# Side-chain changes in a minibinder against RsfS

The target was ribosomal silencing factor RsfS from Desulfonatronospira.

Target sequence: MTQSRKKSPSPMEQKLHHLAGALHEKKATDLYALDVTVYCSAFEGLILATAQSERHARSLADHLLEVAHGQNWDYLGMEGYQQAGWILLDFNDILVHIFQEEHRSFYNLEGFWNRGLSIALDLPENDHA

Starting binder sequence: GREEYDKLFNKVKDLLDEVKDDIEDEEIVESIYEKYEGIKEIAKYAKIIRFVMSAHKLLLYIAAQYAPKVLDKMPEVFNN

The predicted pose of the binder on its target:
């Protein structure tokens, strides 16, 4: 077992990378991660993801629940699962927003402010053709 | 209690109203307020205020691209 603490992300960031990786593996798109700790009294990370349909959004949420259970992470709740246009999952120090494509316009303003709030996700590239 | 939600919505709206004149593009202002109203729709059915707060944080980060002083005021919205 290799320990990479010298340049390792925090425990919150490690969990965030794992969740984002799980979303990527299941073909979520437009993945963004934000560290919002500076504006809160505790560690808090946000993950944003886009799903292509209601069924895809529910599948992503289900997968994250399985991942969190397997890792024995806290799971505090979920909203919007049935409608699936905007699903929110609470993993305590990380909240995940899953948007259906048609609701993605919430982010159609110029991109997020890039002054160190984003967390690099280093996701593997998808297959081309 | 929905009073918690109303209090949050009022604080967010007050902040947006304070900074809207710093945003020269009226279409951006209109879009920000449209998204604010969209969060109200979600909040009607939300049982966990942390989700409504998280949605507002995203909205305010977007507003901060155009009115950076929003960032300085966000703790007053979410930590009280």

All structures and binding effects described here were computed, and none was measured in an experiment.

## Round 1: Lys35→Ile and Gln65→Lys

The Lys35→Ile, Gln65→Lys variant was predicted to be a weaker binder than the starting sequence, which remained the working design. In binder helix 2, Ile35 lost the lysine's hydrogen bond to the backbone of target Ser105 and its contact with Phe106. In helix 3, Lys65 lay against target Asn114 instead of Phe112. Reduced contact with these aromatic rings may have contributed.

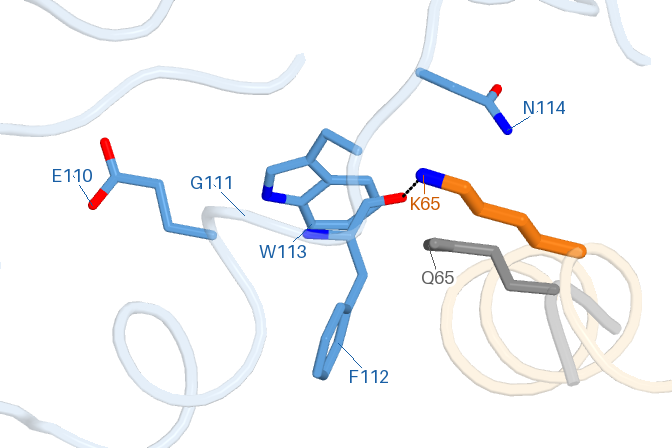
Gln65→Lys, with the old side chain in gray, the new one in orange and target residues, including Phe112 and Asn114, in blue. Only one of the repeated predictions is pictured each time, with dashes for its possible hydrogen bonds; the description keeps to bonds found in a majority of the models.

## Round 2: Ile48→Gly and Arg50→Asn

With Ile48→Gly and Arg50→Asn, predicted binding deteriorated. Binder Arg50, in helix 3, had formed a salt bridge with target Asp90 and a hydrogen bond to the Asn92 backbone, whereas the shorter, neutral asparagine hardly reached Asp90. In the preceding binder loop, Gly48 lost the backbone hydrogen bond to target Glu79. Either loss could explain the decline.

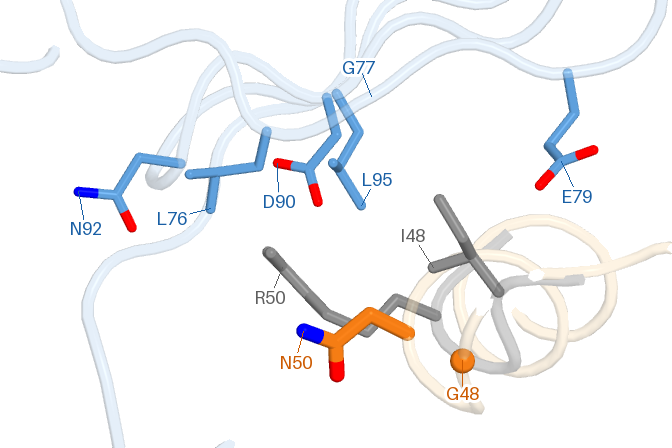
Arg50→Asn and Ile48→Gly beside target Glu79, Asp90 and Asn92.

## Round 3: Arg50→Met and Leu58→Met

The Arg50→Met, Leu58→Met variant bound far worse in the model. It could not be placed reliably, so its contacts were unknown. Methionine lacked the charge to pair with target Asp90, and may also have fitted less well where binder Leu58, in helix 3, had rested on target Leu46, Leu48, His97 and Tyr107.

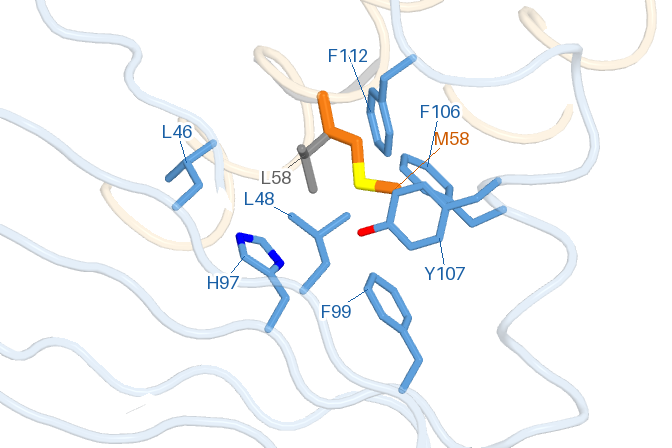
Leu58→Met, overlaid on the earlier design's pose, among target Leu46, Leu48, His97 and Tyr107.

## Round 4: Ala46→Glu and Leu59→Met

Ala46→Glu with Leu59→Met gave a far weaker predicted binder than the working design. Binder Ala46, in the loop, had only grazed target Glu79, as Leu59 in helix 3 had grazed target Phe106. Repulsion between the glutamates was plausible, but no dependable complex emerged to show it.

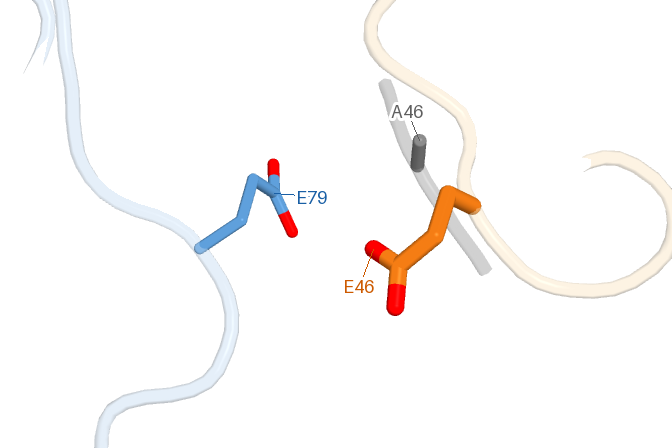
Ala46→Glu next to target Glu79.

## Round 5: Ser31→Lys and Leu58→Trp

With Ser31→Lys and Leu58→Trp, computed binding fell sharply, and the binder's placement became uncertain. Ser31, in binder helix 2, had made only marginal contact with target Leu109. Binder Leu58 had been surrounded by target side chains, so the much larger tryptophan may have lacked room.

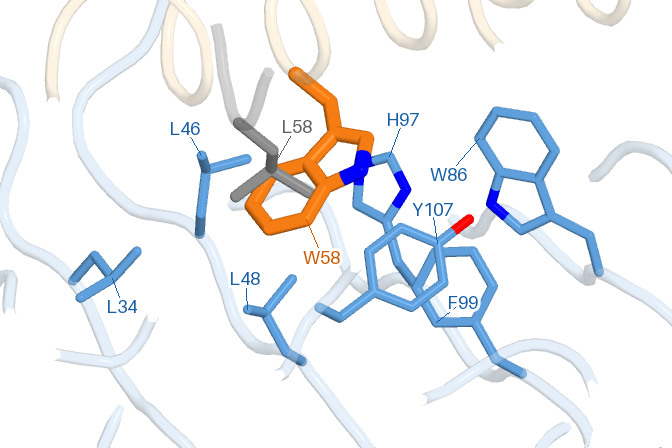
Leu58→Trp among target Leu48, His97, Phe99 and Tyr107.

## Round 6: Lys47→Gly and Phe51→Lys

As for Lys47→Gly with Phe51→Lys, the variant was expected to bind worse. Binder loop residue 47 kept its backbone hydrogen bond to target Glu79. In helix 3, Phe51 had covered target Gly77 through Glu79, Leu88 through Asp90, and Leu95, but lysine retained only Leu88. A charge probably suited this largely nonpolar patch poorly. The salt bridge from binder Lys57 to target Glu44 also disappeared.

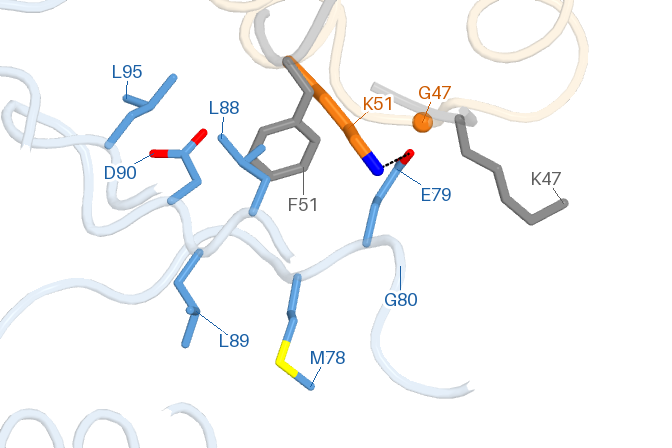
Phe51→Lys and Lys47→Gly near target Met78, Glu79 and Leu88.

## Round 7: Tyr61→Leu and Gln65→Glu

The Tyr61→Leu, Gln65→Glu variant was about equal to the working design in predicted binding and was not kept. In binder helix 3, Leu61 gave up target Leu34, Val36 and Tyr39, kept Leu117 and gained Phe112. Binder Glu65 formed a salt bridge and a backbone hydrogen bond with target Arg115, which may have offset the lost packing.

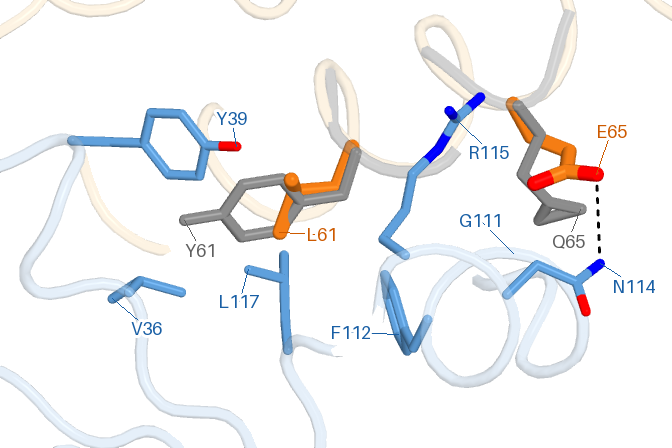
Tyr61→Leu and Gln65→Glu with target Tyr39, Phe112, Arg115 and Leu117.

## Round 8: Ile39→Val and Gln65→Phe

With Ile39→Val and Gln65→Phe, modelled binding declined. Binder Ile39, in helix 2, had leaned on target Phe106, and binder Gln65 on target Phe112. The shorter valine may have loosened the packing, but the variant's position was too uncertain for contacts to explain the result.

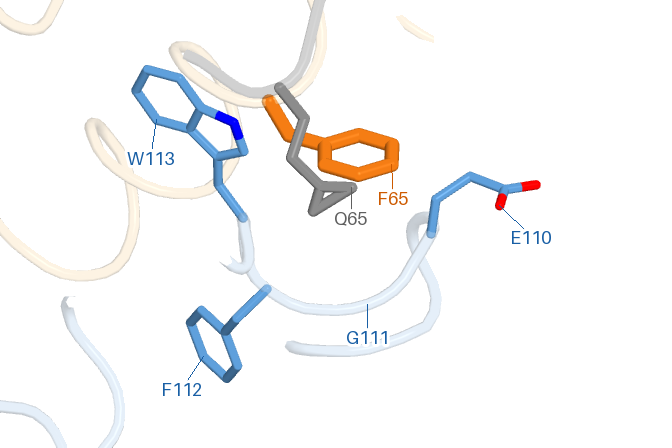
Gln65→Phe, superimposed on the earlier design's pose, near target Phe112 and Trp113.

## Round 9: Arg50→Tyr and Leu59→Tyr

The Arg50→Tyr, Leu59→Tyr variant was predicted to bind far worse, and no trustworthy arrangement was found for it. Tyrosine could not replace the salt bridge to target Asp90, and a ring at binder position 59 may have crowded target Phe106. Every replacement of binder Arg50 fared poorly, though always alongside another change.

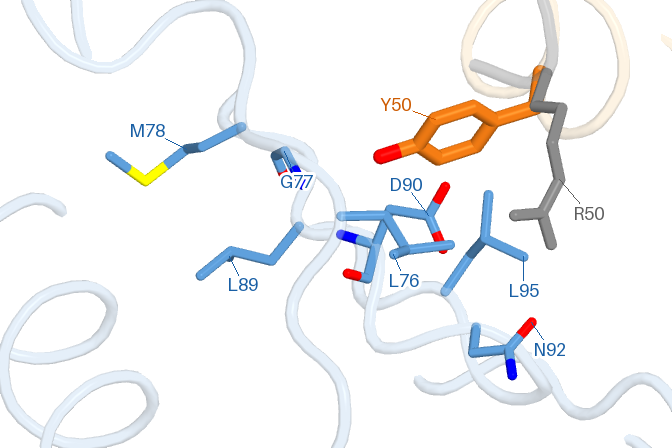
Arg50→Tyr, laid over the earlier design's pose, beside target Asp90, Asn92 and Leu95.

## Round 10: Ile39→Val and Ala55→Leu

Ile39→Val with Ala55→Leu produced a weaker predicted binder, without a well-defined complex. Ala55, in binder helix 3, had sat against target Trp86, where leucine may have been too large. The valine also appeared in round 8, however, and could have been responsible both times.

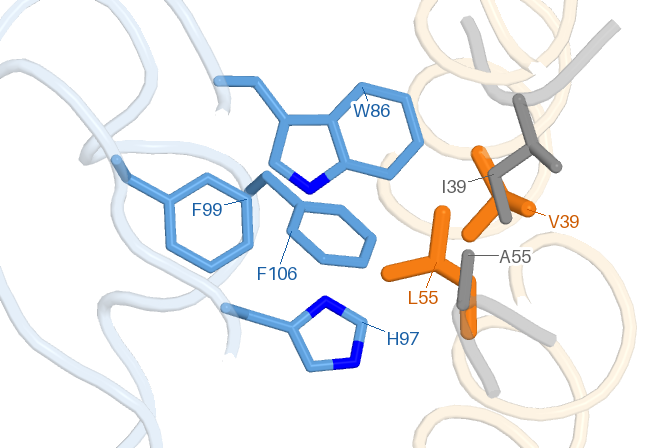
Ala55→Leu and Ile39→Val near target Trp86, Phe99 and Phe106.

## Round 11: Phe51→Leu and Tyr61→Phe

With Phe51→Leu and Tyr61→Phe, predicted binding improved greatly, and this variant became the working design. Binder Leu51 held on to target Met78, Glu79 and Leu88 through Asp90 while releasing Gly77 and Leu95. Binder Phe61 kept target Val36 and Tyr39, and exchanged Leu34 and Leu117 for Leu109 and Phe112.

Elsewhere, binder Ile39 gained packing with target Trp86, and binder Ile48 with target Glu79. The smaller leucine may have let the binder settle closer, and removing the tyrosine hydroxyl may have suited a hydrophobic patch. Neither change was tested alone.

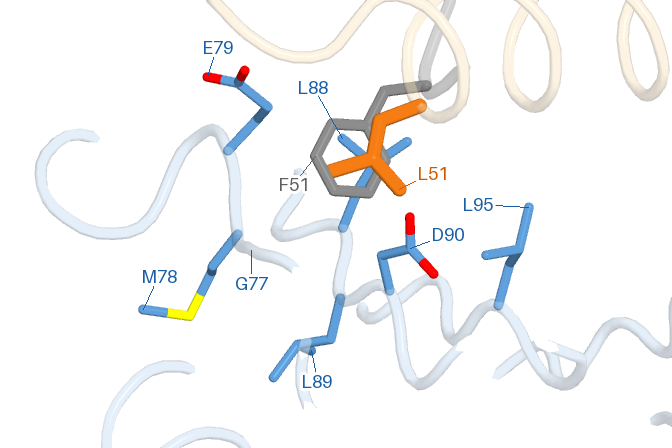
Phe51→Leu against target Met78, Glu79, Leu88 and Asp90.

## Round 12: Gly38→Phe and Ile42→Lys

The Gly38→Phe, Ile42→Lys variant bound worse in the model than the new working design. In binder helix 2, Phe38 reached target Trp86, His103 and Phe106, where glycine had made no lasting contact. Binder Lys42 stayed against target Trp86 and added a hydrogen bond to its backbone. These gains did not explain the decline.

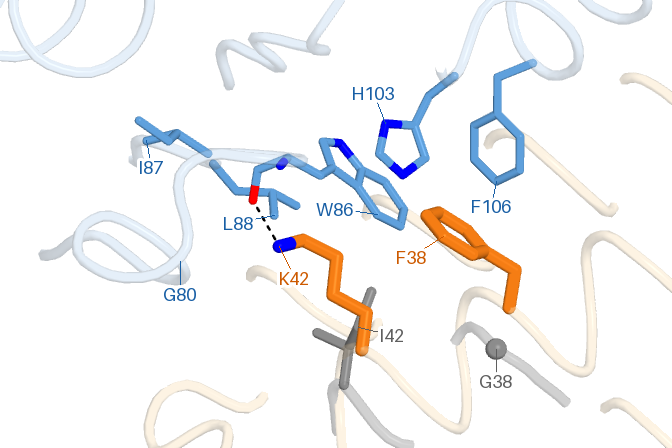
Ile42→Lys and Gly38→Phe with target Trp86, His103 and Phe106.

## Round 13: Gly38→Phe and Met53→Gln

The Gly38→Phe, Met53→Gln variant was a weaker predicted binder than the working design. Binder residue 53, in helix 3, made no stable target contact in either form. Phe38 again met target Trp86 and His103, but binder Leu59 and Ile62 lost target Phe106 and Leu109, respectively. Together with round 12, this suggested that a ring at position 38 was unhelpful despite its added contacts.

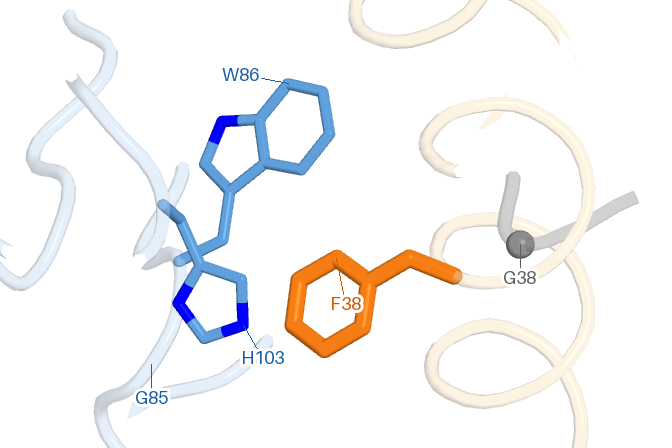
Gly38→Phe beside target Gly85, Trp86 and His103.

## Round 14: Lys35→Gly and Pro75→Thr

With Lys35→Gly and Pro75→Thr, computed binding worsened. Target Phe106 lost most of its contact with binder residue 35, as well as its packing with binder Leu59. Residue 75, in binder helix 4, only brushed target Tyr39 before and after. Uncovering Phe106 or placing a flexible glycine in a helix may have been the cost.

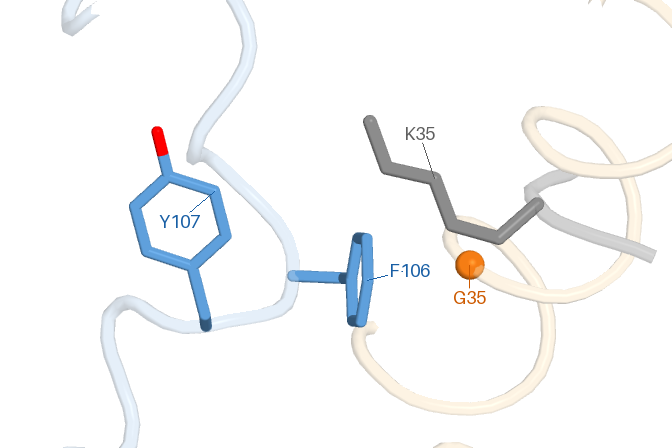
Lys35→Gly near target Phe106 and Tyr107.

## Round 15: Ile48→Gln and Leu51→Phe

As for Ile48→Gln with Leu51→Phe, the variant was expected to bind far worse. Binder Ile48 had lain along target Gly77, Met78 and Glu79, with a backbone hydrogen bond to Glu79. Glutamine lost all of this and merely skimmed target Leu76 and Asp90. The restored Phe51 covered much the same surface as leucine, so the contacts pointed toward the loop, although the ring could have helped displace it.

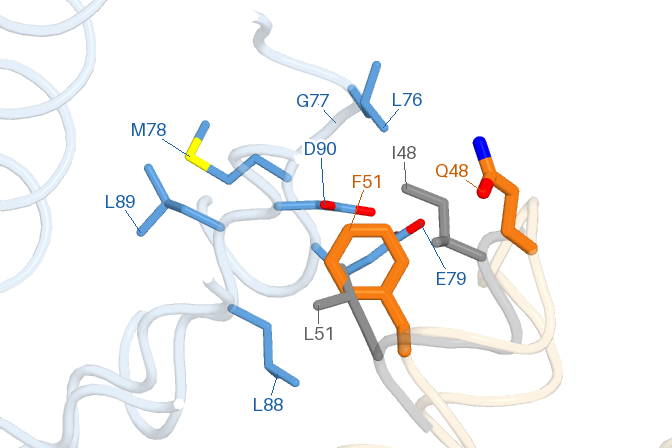
Leu51→Phe and Ile48→Gln with target Gly77, Met78, Glu79 and Asp90.

## Round 16: Ile48→Val and Phe61→Tyr

Ile48→Val with Phe61→Tyr made a weaker binder in the prediction. Binder Val48 kept the backbone hydrogen bond to target Glu79 but no longer reached Met78. Binder Tyr61 touched target Leu117 in place of Leu109. Either the shorter loop side chain or the returning hydroxyl could have impaired the hydrophobic fit.

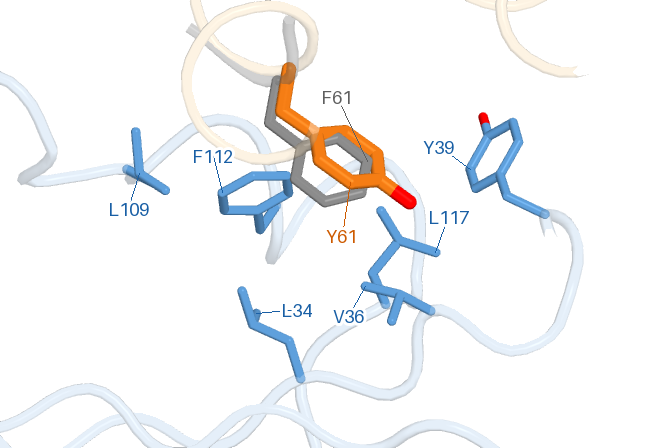
Phe61→Tyr among target Val36, Tyr39, Leu109 and Leu117.

## Round 17: Leu58→Phe and Ile62→Phe

With Leu58→Phe and Ile62→Phe, both in binder helix 3, predicted binding deteriorated steeply. Phe58 met the same target residues as leucine: Leu48, His97, Phe99 and Tyr107. Phe62 kept target Tyr107 but lost Phe106 and Leu109, and binder Gln65 left target Phe112. The added bulk may have kept the helix from seating closely.

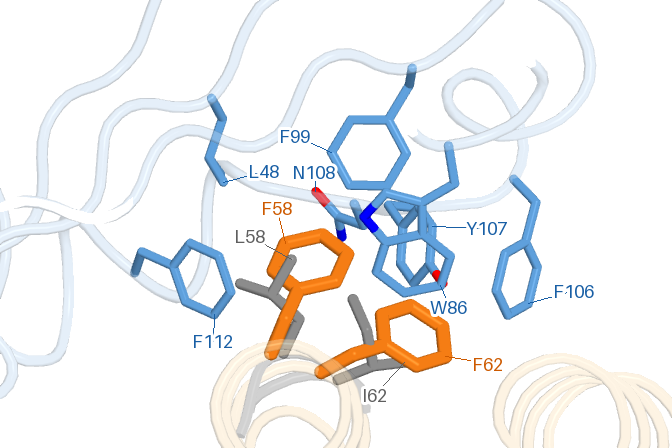
Leu58→Phe and Ile62→Phe near target Leu48, Phe99, Phe106 and Tyr107.

## Round 18: Lys35→Tyr and Lys47→Ile

The Lys35→Tyr, Lys47→Ile variant bound far worse in the model. Binder Tyr35 added target Trp86 and Tyr107 to its Phe106 contact, while binder Leu58 and Leu59 lost Tyr107 and Phe106, respectively. Binder Ile47 preserved the backbone bond to target Glu79. The tyrosine may have competed with helix 3 for the same rings, and losing positive charge near acidic target residues may also have mattered.

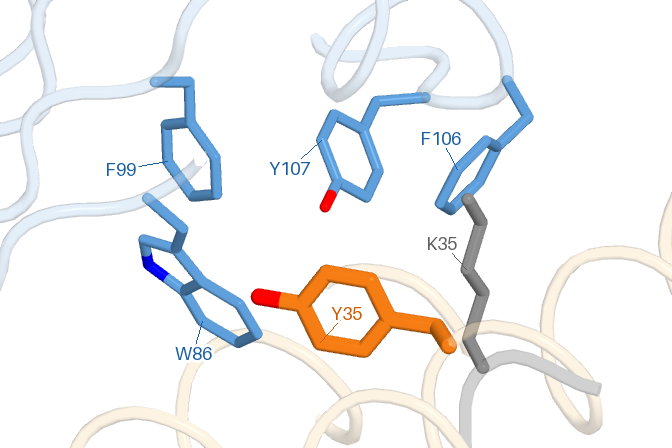
Lys35→Tyr with target Trp86, Phe106 and Tyr107.

## Round 19: Glu26→Pro and Ala43→Phe

The Glu26→Pro, Ala43→Phe variant was predicted to be a far stronger binder and became the working design. Both positions lay in binder helix 2 and had lacked persistent target contact. Phe43 now reached target Glu79, Trp86 and Leu88, while binder Ile42 left Trp86 and binder Leu59 gained target Tyr107. The ring plausibly covered nonpolar surface beyond alanine's reach. Pro26 stayed out of the interface, but an effect on the binder's fold could not be excluded.

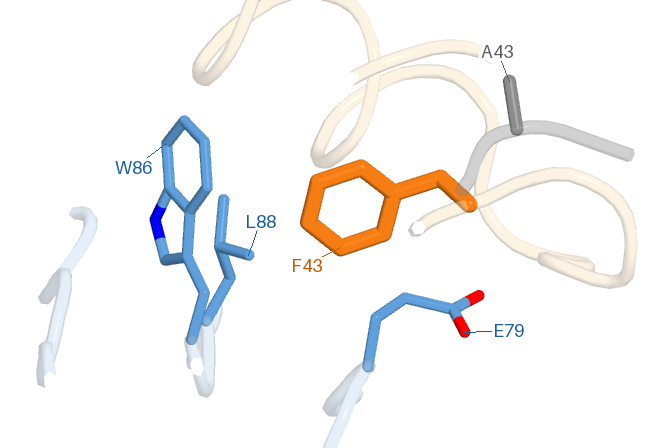
Ala43→Phe against target Glu79, Trp86 and Leu88.

## The final design

The best design overall came from round 19. It carried Glu26→Pro, Ala43→Phe, Phe51→Leu and Tyr61→Phe, had a confidently modelled interface, and was predicted to bind far better than the start.

Final binder sequence: GREEYDKLFNKVKDLLDEVKDDIEDPEIVESIYEKYEGIKEIFKYAKIIRLVMSAHKLLLFIAAQYAPKVLDKMPEVFNN

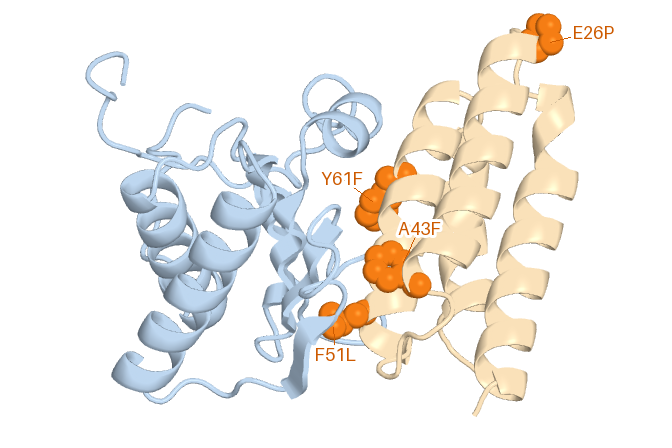
The final complex, with the target in pale blue, the binder in pale orange and side chains that differ from the start as orange spheres.

## What the predictions favored

Because changes came in pairs, the preferences of single positions were inferences. The predictions favored a closely fitted hydrophobic face on binder helix 3: Leu51 against target Met78 and Leu88, a small Ala55 against target Trp86, and aliphatic Leu58, Leu59 and Ile62 around target Phe99, Phe106 and Tyr107. Binder aromatics did best at position 61, by target Val36 and Tyr39, and at position 43, by target Trp86 and Leu88.

The favored polar anchors were binder Arg50, paired with target Asp90, and the loop backbone at 47 and 48, bonded to target Glu79 with the Ile48 side chain packed alongside. Binder Ser54 and Lys57 also bonded to target His97 and Glu44, respectively, but were never varied.

The predictions disfavored variants that replaced binder Lys35, Ile48 or Arg50, shortened Ile39, put glutamate at 46 or lysine at 51, or added bulk at 38, 55, 58, 59 or 62. A new ring paid off where it reached available surface and left the packing of helix 3 largely intact.